Researcher: The target is an mRNA-degrading endonuclease, the toxin of a MazEF toxin-antitoxin module from Thermomonosporaceae. The binder is an antibody Fv.

Target sequence: MRRGEIWRIKGPLRREHIVLVVGSDALAKMYPTVQVVPIFDPGTARDTLVTVTLPDKPRAGVALVPGVHPVRREDAPLERLGQVDADVMDRVDIALRAVFDL

Starting binder: VH: EVQLVESGGGLIQPGGSLRLSCAASGLTISRIGMSWVRQAPGKGLEWVSVIFIVGYPLYADSVKGRFTISRDNSKNTLYLQMNSLRAEDTAVYYCARQDWDYTSWGQGTLVTVSS VL: DIQMTQSPSSLSASVGDRVTITCQASQDISTDLNWYQQKPGKAPKLLIYDADYLLTGVPSRFSGSGSGTDFTFTISSLQPEDIATYYCQQSIYGIMTFGQGTRLEIK

Modelled complex:
Amino acid sequence: MRRGEIWRIKGPLRREHIVLVVGSDALAKMYPTVQVVPIFDPGTARDTLVTVTLPDKPRAGVALVPGVHPVRREDAPLERLGQVDADVMDRVDIALRAVFDL
Amino acid sequence: EVQLVESGGGLIQPGGSLRLSCAASGLTISRIGMSWVRQAPGKGLEWVSVIFIVGYPLYADSVKGRFTISRDNSKNTLYLQMNSLRAEDTAVYYCARQDWDYTSWGQGTLVTVSS
Amino acid sequence: DIQMTQSPSSLSASVGDRVTITCQASQDISTDLNWYQQKPGKAPKLLIYDADYLLTGVPSRFSGSGSGTDFTFTISSLQPEDIATYYCQQSIYGIMTFGQGTRLEIK
């Protein structure tokens, strides 16, 4: 799981979730977890303070940036769905700074 | 065994303030999101607020500017500071875990706002 | 914001009856929908997650179906202990949107 990738992962209750990897690749090598942001289906109208609309490729959706959380690289990943462009990651970074008031 | 225990409810006049507490055991609240949900007497469930793992809060429009969600990770306790209370805030207040798993709810604490 | 509309608002049925409750989302929510049971004086209890997955330990007479905007909750053979109010809820990572509830009574 590398920064900018979209993955299907294993969650609790045998649920599967779609996430965007936002954690540093360098830090991910040092720790068993990586930071991810949950992705929800497109067309879901959510009144959230900080969201990023994803392009249709590789996987359309809405990233809920305040939901950033660690996942275990060994146990969580099920399927790599693709990678977003650097401009999408720049928008995610702006949202992360807003979430942390930086 | 996960337990969530709410406290701090009571009778208060309009315009008053209360702080609700949710003491957690069997889970670590700093590693999950936590939410407050309320239920007015004889009415349905209404989401109030969430605090994400990173400490970022969101609020329902009906409580923005009046309520503040917070936590004390050293006490494993979630809080809801309620200011400028109104009669329509009268409800049982539940805390619930959020991190993809909504199976753990407290039993609630009653807040009554009346003259 | 998404609105969740349940039907009916209340329902009376006999033991052994098949009970059906519907939930309609104002927009497509895929399968991000839970069903809760709340007995009088108790906290809500999760029964079904992601539209049709039964939580471990929940009796098999309970089931859910649907995707998109239209969802159905079914009790195949009503039991006396199923007296409760039932809620649908959109599952968004700590942001919760509930239906108005369906109060179920036994005749």
């Amino acid at each position: 799981m590398r920064r900018g990738e979209i993955w299907r992962i294993k969650g609790p209750l045998r649920r599967e979730h779609i996430v965007l990897v936002v954690g540093s690749d360098a830090l991910a090598k040092m720790y068993p977890t990586v930071q991810v942001v949950p992705i929800f289906d497109p067309g879901t109208a959510r009144d959230t303070l900080v969201t990023v609309t994803l392009p249709d490729k590789p996987r359309a959706g809405v990233a809920l940036v305040p939901g950033v959380h660690p996942v275990r690289r060994e146990d969580a990943p099920l399927e790599r769905l693709g990678q977003v462009d650097a401009d999408v990651m720049d928008r995610v970074d702006i949202a992360l700074r807003a979430v942390f008031d930086l | 065994e996960v337990q969530l225990v709410e406290s701090g409810g009571g009778l208060i006049q309009p315009g008053g303030s209360l702080r609700l507490s949710c003491a957690a055991s069997g889970l670590t609240i700093s590693r999950i999101g936590m939410s407050w949900v309320r239920q007015a007497p004889g009415k349905g469930l209404e989401w109030v607020s969430v605090i994400f793992i990173v400490g970022y809060p969101l609020y329902a429009d009906s409580v923005k500017g009046r309520f503040t969600i917070s936590r004390d990770n050293s006490k494993n306790t979630l809080y809801l500071q309620m200011n400028s209370l109104r009669a329509e805030d009268t409800a049982v207040y539940y805390c619930a875990r959020q991190d993809w798993d909504y199976t753990s709810w407290g039993q609630g604490t009653l807040v009554t706002v009346s003259s | 914001d998404i609105q969740m509309t349940q039907s009916p608002s209340s329902l009376s049925a006999s033991v052994g009856d098949r009970v059906t409750i519907t939930c309609q989302a104002s927009q497509d929510i895929s399968t991000d929908l839970n069903w809760y049971q709340q007995k009088p004086g108790k906290a809500p209890k999760l029964l079904i997650y992601d539209a049709d997955y039964l939580l471990t330990g929940v009796p098999s007479r309970f089931s859910g179906s649907g995707s998109g905007t239209d969802f159905t909750f079914t009790i195949s053979s009503l039991q006396p202990e199923d007296i409760a109010t039932y809620y649908c809820q959109q599952s968004i990572y700590g942001i919760m949107t509930f239906g108005q509830g369906t109060r179920l009574e036994i005749k």

Where is the site?

Modeller: It spans the target's Pro12–His17 turn, the stretch from Pro38 to Val50, Val62–His69, and helical Ala98–Phe100. Binder residues take H: or L: for the heavy or light chain, numbered sequentially along each; unprefixed residues are the target's. Every structure and binding effect here is computed, not measured.

Researcher: What does H:p.Tyr102His + L:p.Ser30Thr + L:p.Leu55Ile do?

Modeller: Computed binding goes down sharply, with no reliable pose. Beforehand, L:Ser30 in CDR-L1 hydrogen-bonds to Asp41, L:Leu55 in CDR-L2 rests on Leu13, and H:Tyr102 in CDR-H3 has no steady partner. Branching near the backbone might disturb either light-chain contact.

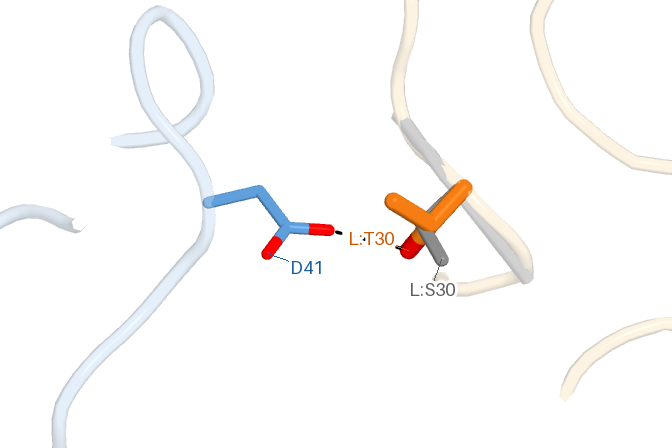
L:p.Ser30Thr beside Asp41, with the old side chain gray, the new orange and the target blue. Here and below, any dashes link polar atoms that lie close in one sampled model; a bond that most other predictions lack is treated as absent in the text.

Researcher: And H:p.Tyr56Gln + H:p.Asp101Phe + L:p.Asn34Asp?

Modeller: Predicted affinity is far lower, and the placement is uncertain. The edits remove the CDR-H2 ring covering Val50, Pro66 and Val99, enlarge a CDR-H3 residue against Pro12, and charge a noncontacting CDR-L1 position. Polar glutamine probably suits that hydrophobic patch poorly.

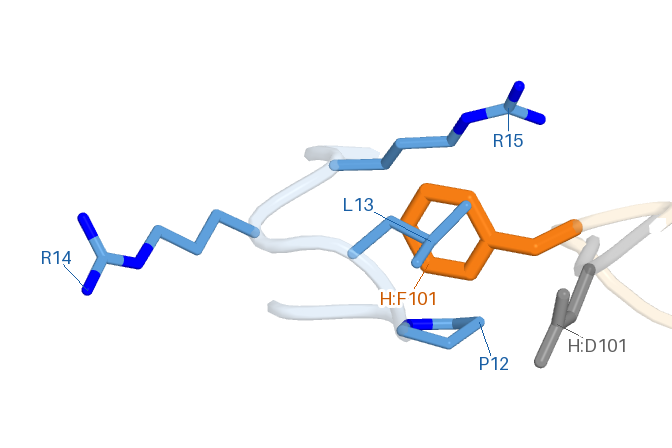
H:p.Asp101Phe near Pro12, Leu13, Arg14 and Arg15.

Researcher: How about H:p.Tyr56Ile + H:p.Tyr102Trp + L:p.Leu55Met?

Modeller: Computed binding goes down steeply, leaving no trustworthy pose. Isoleucine is hydrophobic but lacks the flat face H:Tyr56 offers Pro66. Shape may matter, although the other edits could be responsible.

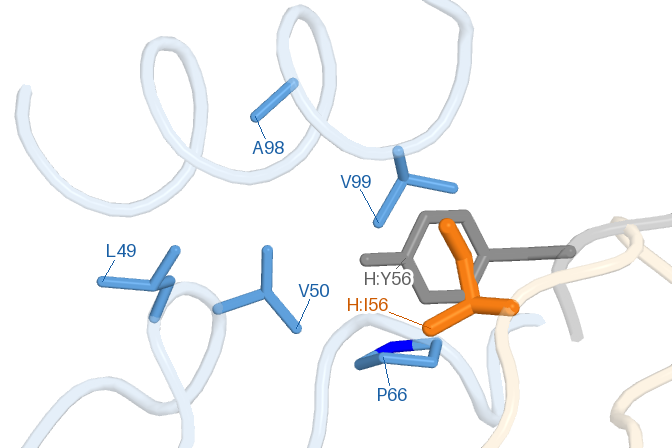
H:p.Tyr56Ile near Val50, Pro66 and Val99.

Researcher: What about L:p.Gln27Phe + L:p.Gln90Glu + L:p.Tyr93Asn?

Modeller: Predicted affinity is about unchanged, so the start remains the running best. In CDR-L3, L:Tyr93 lies against Pro38, Phe40, Leu64 and Gly67, whereas asparagine only grazes the target. L:Glu90 loses a faint touch on Thr44. In CDR-L1, L:Phe27 settles onto Gly43, perhaps compensating.

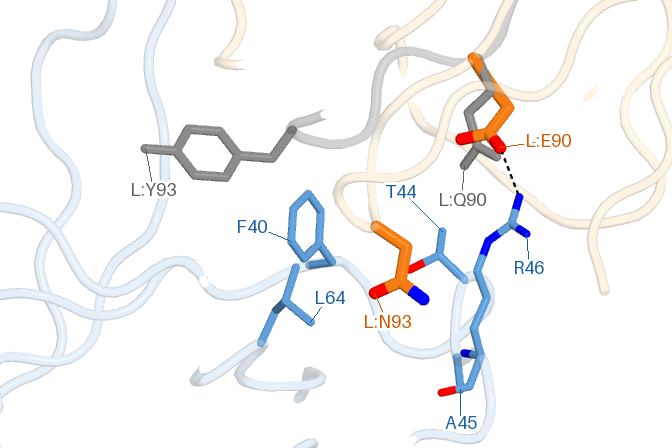
L:p.Tyr93Asn + L:p.Gln90Glu near Phe40, Thr44 and Leu64.

Researcher: And H:p.Tyr102Asn + L:p.Asp28Lys + L:p.Tyr93Met?

Modeller: Computed binding holds roughly level. Flexible L:Met93 keeps hydrophobic contact with Phe40 and Leu64 and reaches Ala45. H:Asn102 stays out of contact, and L:Lys28 in CDR-L1 only brushes Thr44, which may explain why reversing its charge is tolerated.

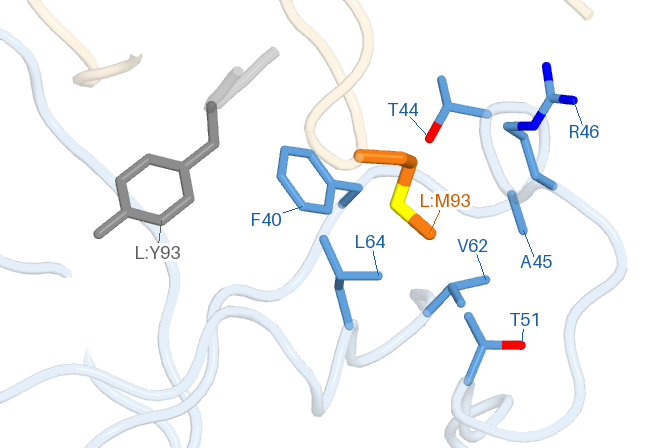
L:p.Tyr93Met near Phe40, Ala45 and Leu64.

Researcher: What happens with H:p.Val54Met + H:p.Leu58Val + H:p.Asp101Lys?

Modeller: Predicted affinity is much lower, without a dependable pose. In CDR-H2, H:Val54 fits against Val68 and Phe100, while H:Leu58 has no steady contact. Methionine might crowd the former spot, and H:Lys101 might be repelled by Arg14 and Arg15.

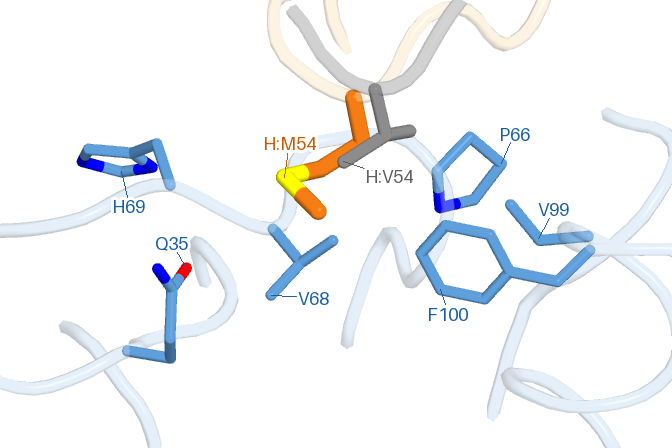
H:p.Val54Met near Pro66, Val68 and Phe100.

Researcher: And L:p.Gln27His + L:p.Tyr93Lys?

Modeller: Computed binding goes down. L:Lys93 only skims Phe40, Leu64 and His69, L:His27 leaves Gly43, and H:Trp100 in CDR-H3 loses Pro38. L:Ser91 gains a hydrogen bond to Arg15, apparently too little to offset the lost packing.

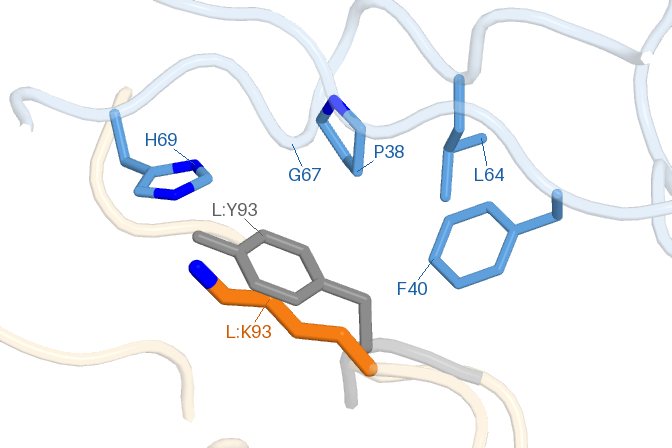
L:p.Tyr93Lys near Phe40, Leu64 and His69.

Researcher: What comes of H:p.Leu58Phe + L:p.Asp28Leu + L:p.Tyr93Leu?

Modeller: Predicted affinity is higher, making this the running best. H:Phe58 reaches Val50, Leu64 and Pro66, hydrophobic surface that leucine never steadily touches. L:Leu93 shifts to Phe40, Thr44, Ala45 and Val62, while L:Leu28 stays peripheral. L:Asp32 also moves from the like-charged Asp41 to a salt bridge with Arg15. Any of these may contribute.

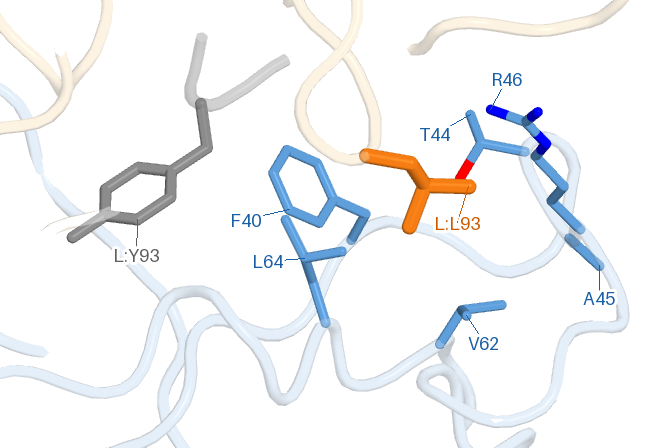
L:p.Tyr93Leu near Phe40, Thr44, Ala45 and Val62.

Researcher: From there, H:p.Phe52Tyr + H:p.Phe58Leu?

Modeller: Computed binding goes down. H:Leu58 gives up the ring's contacts, and H:Tyr52 in CDR-H2 keeps Leu64 and Pro66 but loses Gly67. L:Leu93 also slips off Phe40 and Val62. This suggests H:Phe58 is useful, though the added hydroxyl could also cost something.

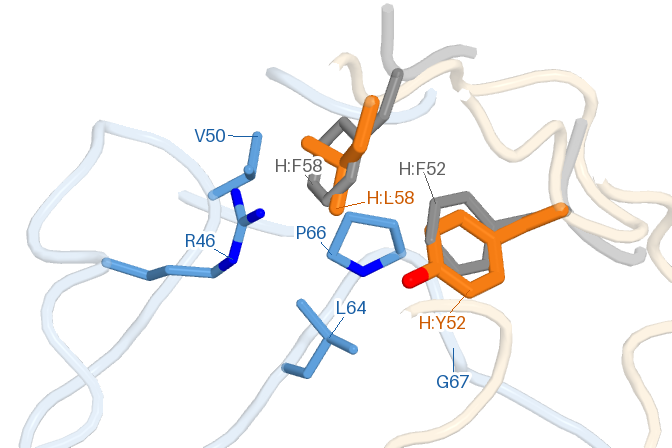
H:p.Phe52Tyr + H:p.Phe58Leu near Val50, Leu64, Pro66 and Gly67.

Researcher: How does H:p.Val54Thr + L:p.Ile92Arg + L:p.Leu93Tyr fare?

Modeller: Predicted affinity is far lower. H:Thr54 hydrogen-bonds to the Pro66 backbone but leaves Val68. In CDR-L3, L:Arg92 trades Thr44 for Asp41 without forming a salt bridge, while L:Tyr93 keeps leucine's partners. H:Phe58 loses Pro66 and H:Trp100 loses Pro38, so looser hydrophobic packing may be the cause.

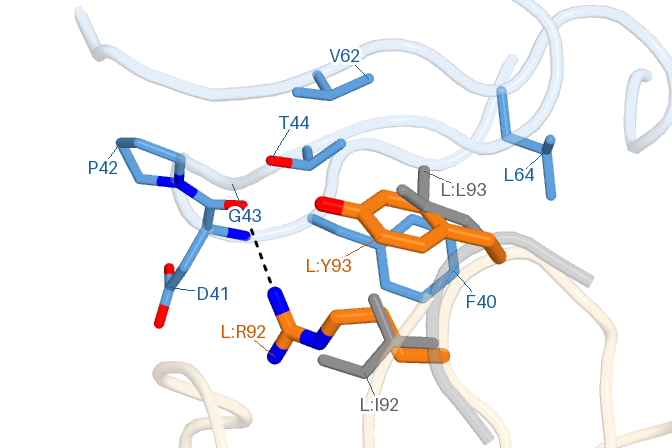
L:p.Leu93Tyr + L:p.Ile92Arg near Phe40, Asp41 and Thr44.

Researcher: And H:p.Tyr56Phe + H:p.Asp101Gln + L:p.Leu93Met?

Modeller: Computed binding goes down. H:Phe56 keeps tyrosine's contacts, H:Gln101 adds Pro12 and a hydrogen bond to His17, and L:Met93 exchanges Thr44 and Ala45 for Thr51 and Leu64. The contacts don't explain the drop.

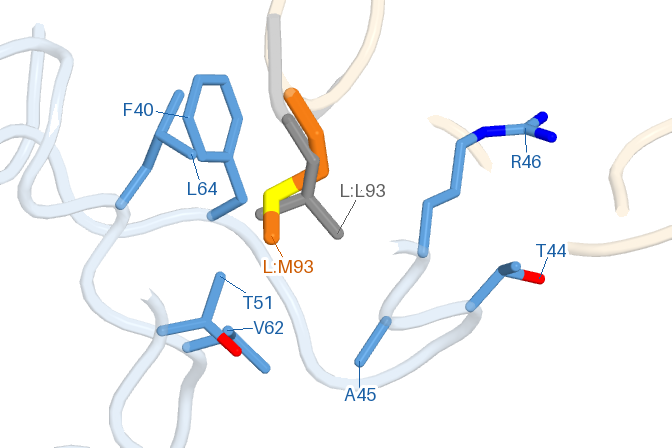
L:p.Leu93Met near Phe40, Thr51, Val62 and Leu64.

Researcher: What about H:p.Tyr56Asp + L:p.Ser30Arg + L:p.Ile95Leu?

Modeller: Predicted affinity is much lower, and no convincing pose emerges. H:Asp56 would put a charge on hydrophobic surface, likely at a heavy cost. Bulky arginine replaces the serine bonded to Asp41, and the CDR-L3 isoleucine against Arg46 changes shape.

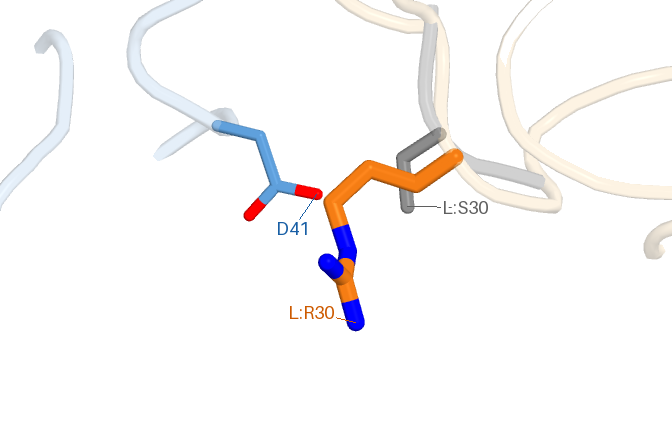
L:p.Ser30Arg beside Asp41.

Researcher: And L:p.Ser91Asp + L:p.Ile92Gln?

Modeller: Computed binding goes up, and both CDR-L3 edits join the running best. Where serine only brushes Phe40, L:Asp91 forms a salt bridge with Arg15. L:Gln92 loses Thr44 but keeps Phe40 and hydrogen-bonds to Asp41. Matching these charged partners seems to outweigh L:Asp32 nearing Asp41 again.

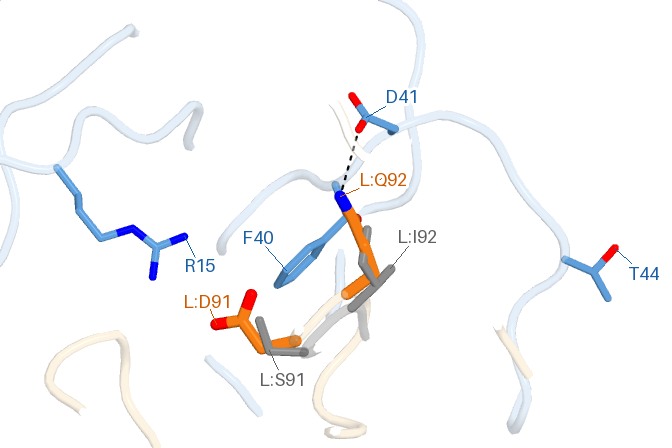
L:p.Ile92Gln + L:p.Ser91Asp near Arg15, Phe40 and Asp41.

Researcher: What does L:p.Tyr49Val + L:p.Asp50Leu + L:p.Leu93Tyr give?

Modeller: Predicted affinity is higher, and this becomes the running best. Beyond leucine's Phe40 and Val62 contacts, L:Tyr93 now hydrogen-bonds to the backbone of Asp41, Pro42 and Gly43. Framework L:Val49 keeps Leu13 but loses Arg15 and the bond to Leu13's backbone. L:Leu50 in CDR-L2 stays against Arg15 without its salt bridge, perhaps affordable with L:Asp91 present, and L:Tyr53 gains Arg14. Tyrosine makes no such bonds in the earlier trial restoring it, so its neighbours probably matter.

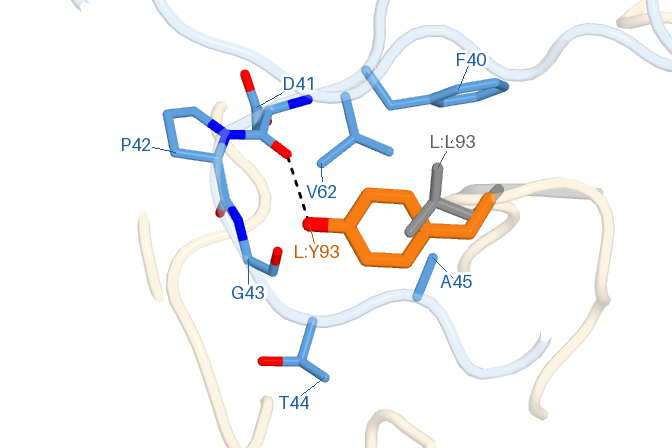
L:p.Leu93Tyr near Phe40, Asp41, Pro42 and Gly43.

Researcher: And H:p.Tyr56Trp + H:p.Phe58Thr + L:p.Leu55Ile?

Modeller: Computed binding goes down a long way, with the pose unresolved. Threonine removes the ring on Asp47, Val50 and Leu64, and tryptophan may be too large beside Pro66 and Val99. L:Leu55 by now has only a faint touch on Leu13 to lose.

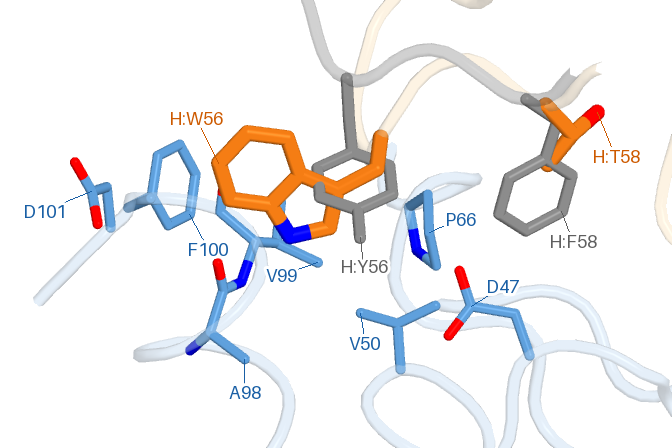
H:p.Tyr56Trp + H:p.Phe58Thr near Asp47, Val50, Pro66 and Val99.

Researcher: How about H:p.Phe58Ser + L:p.Gln92Tyr?

Modeller: Predicted affinity is far lower. Small H:Ser58 loses steady contact. L:Tyr92 abandons Phe40 and Asp41 for Thr44 and Ala45, bonding to the latter's backbone. The salt bridges from L:Asp91 to Arg15 and L:Asp1 to Arg46 also disappear, suggesting a wider shift.

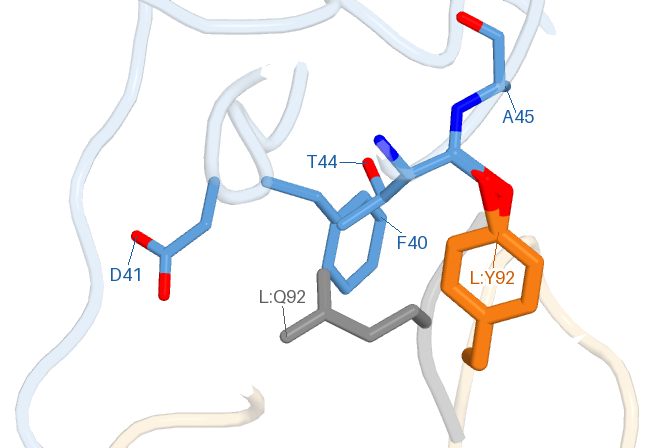
L:p.Gln92Tyr near Phe40, Asp41, Thr44 and Ala45.

Researcher: And H:p.Phe52Ser + H:p.Phe58Gly + L:p.Tyr53Leu?

Modeller: Computed binding goes down sharply, and no pose is credible. The edits strip away the heavy-chain rings covering Val50, Leu64 and Pro66, plus the CDR-L2 ring against Arg14. Serine and glycine presumably leave that hydrophobic surface bare.

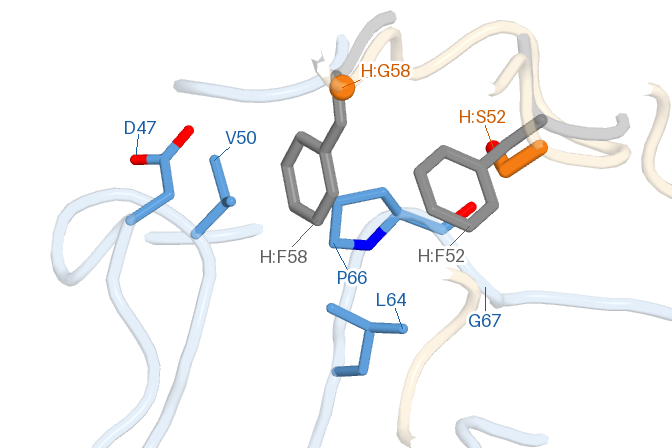
H:p.Phe58Gly + H:p.Phe52Ser near Val50, Leu64 and Pro66.

Researcher: What about L:p.Leu28His + L:p.Tyr93Val?

Modeller: Predicted affinity is lower. L:Val93 rests only on Thr44, lacking the reach and hydroxyl for tyrosine's backbone bonds. L:His28 loses just a glancing contact with Asp41, so valine is the likelier cause.

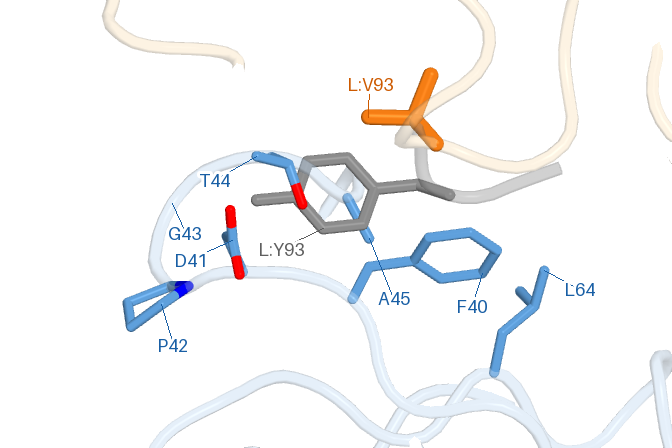
L:p.Tyr93Val near Phe40, Asp41, Gly43 and Thr44.

Researcher: Which design is best overall?

Modeller: The one carrying H:p.Leu58Phe + L:p.Asp28Leu + L:p.Tyr49Val + L:p.Asp50Leu + L:p.Ser91Asp + L:p.Ile92Gln, with L:Tyr93 restored. Its predicted affinity is far higher than the start's, and its modelled interface is confident.

Final binder: VH: EVQLVESGGGLIQPGGSLRLSCAASGLTISRIGMSWVRQAPGKGLEWVSVIFIVGYPFYADSVKGRFTISRDNSKNTLYLQMNSLRAEDTAVYYCARQDWDYTSWGQGTLVTVSS VL: DIQMTQSPSSLSASVGDRVTITCQASQLISTDLNWYQQKPGKAPKLLIVLADYLLTGVPSRFSGSGSGTDFTFTISSLQPEDIATYYCQQDQYGIMTFGQGTRLEIK

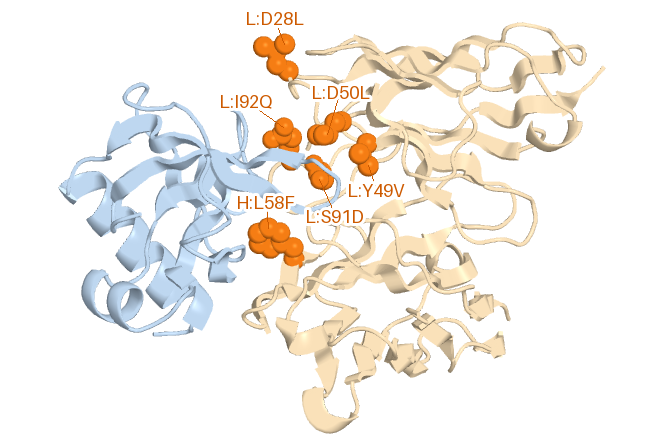
The final complex, with the target pale blue, the binder pale orange and side chains differing from the start as orange spheres.

Researcher: So what does this target want?

Modeller: The predictions favor aromatic cover for Val50, Leu64, Pro66 and Val99, supplied by H:Phe52, H:Tyr56 and H:Phe58, with compact H:Val54 against Phe100. H:Trp100 lies across Arg15, His17, Pro38, Phe40 and His69, though no trial varies it.

Around that core, they favor acids facing the arginines: L:Asp32 and L:Asp91 for Arg15, and framework H:Asp61 and L:Asp1 for Arg46. The Asp41–Gly43 loop suits neutral hydrogen-bond donors that can also lie against Phe40, namely L:Gln92 and L:Tyr93, though the tyrosine's value seems to depend on its surroundings. Leu13 and Arg15 accept aliphatic contact from L:Val49 and L:Leu50.

They disfavor shrinking or charging the CDR-H2 rings, arginine or tyrosine in place of L:Gln92, and lysine or valine in place of L:Tyr93. A new hydrogen bond appears to be a poor trade for lost packing. Since every trial combines edits, these preferences remain inferences.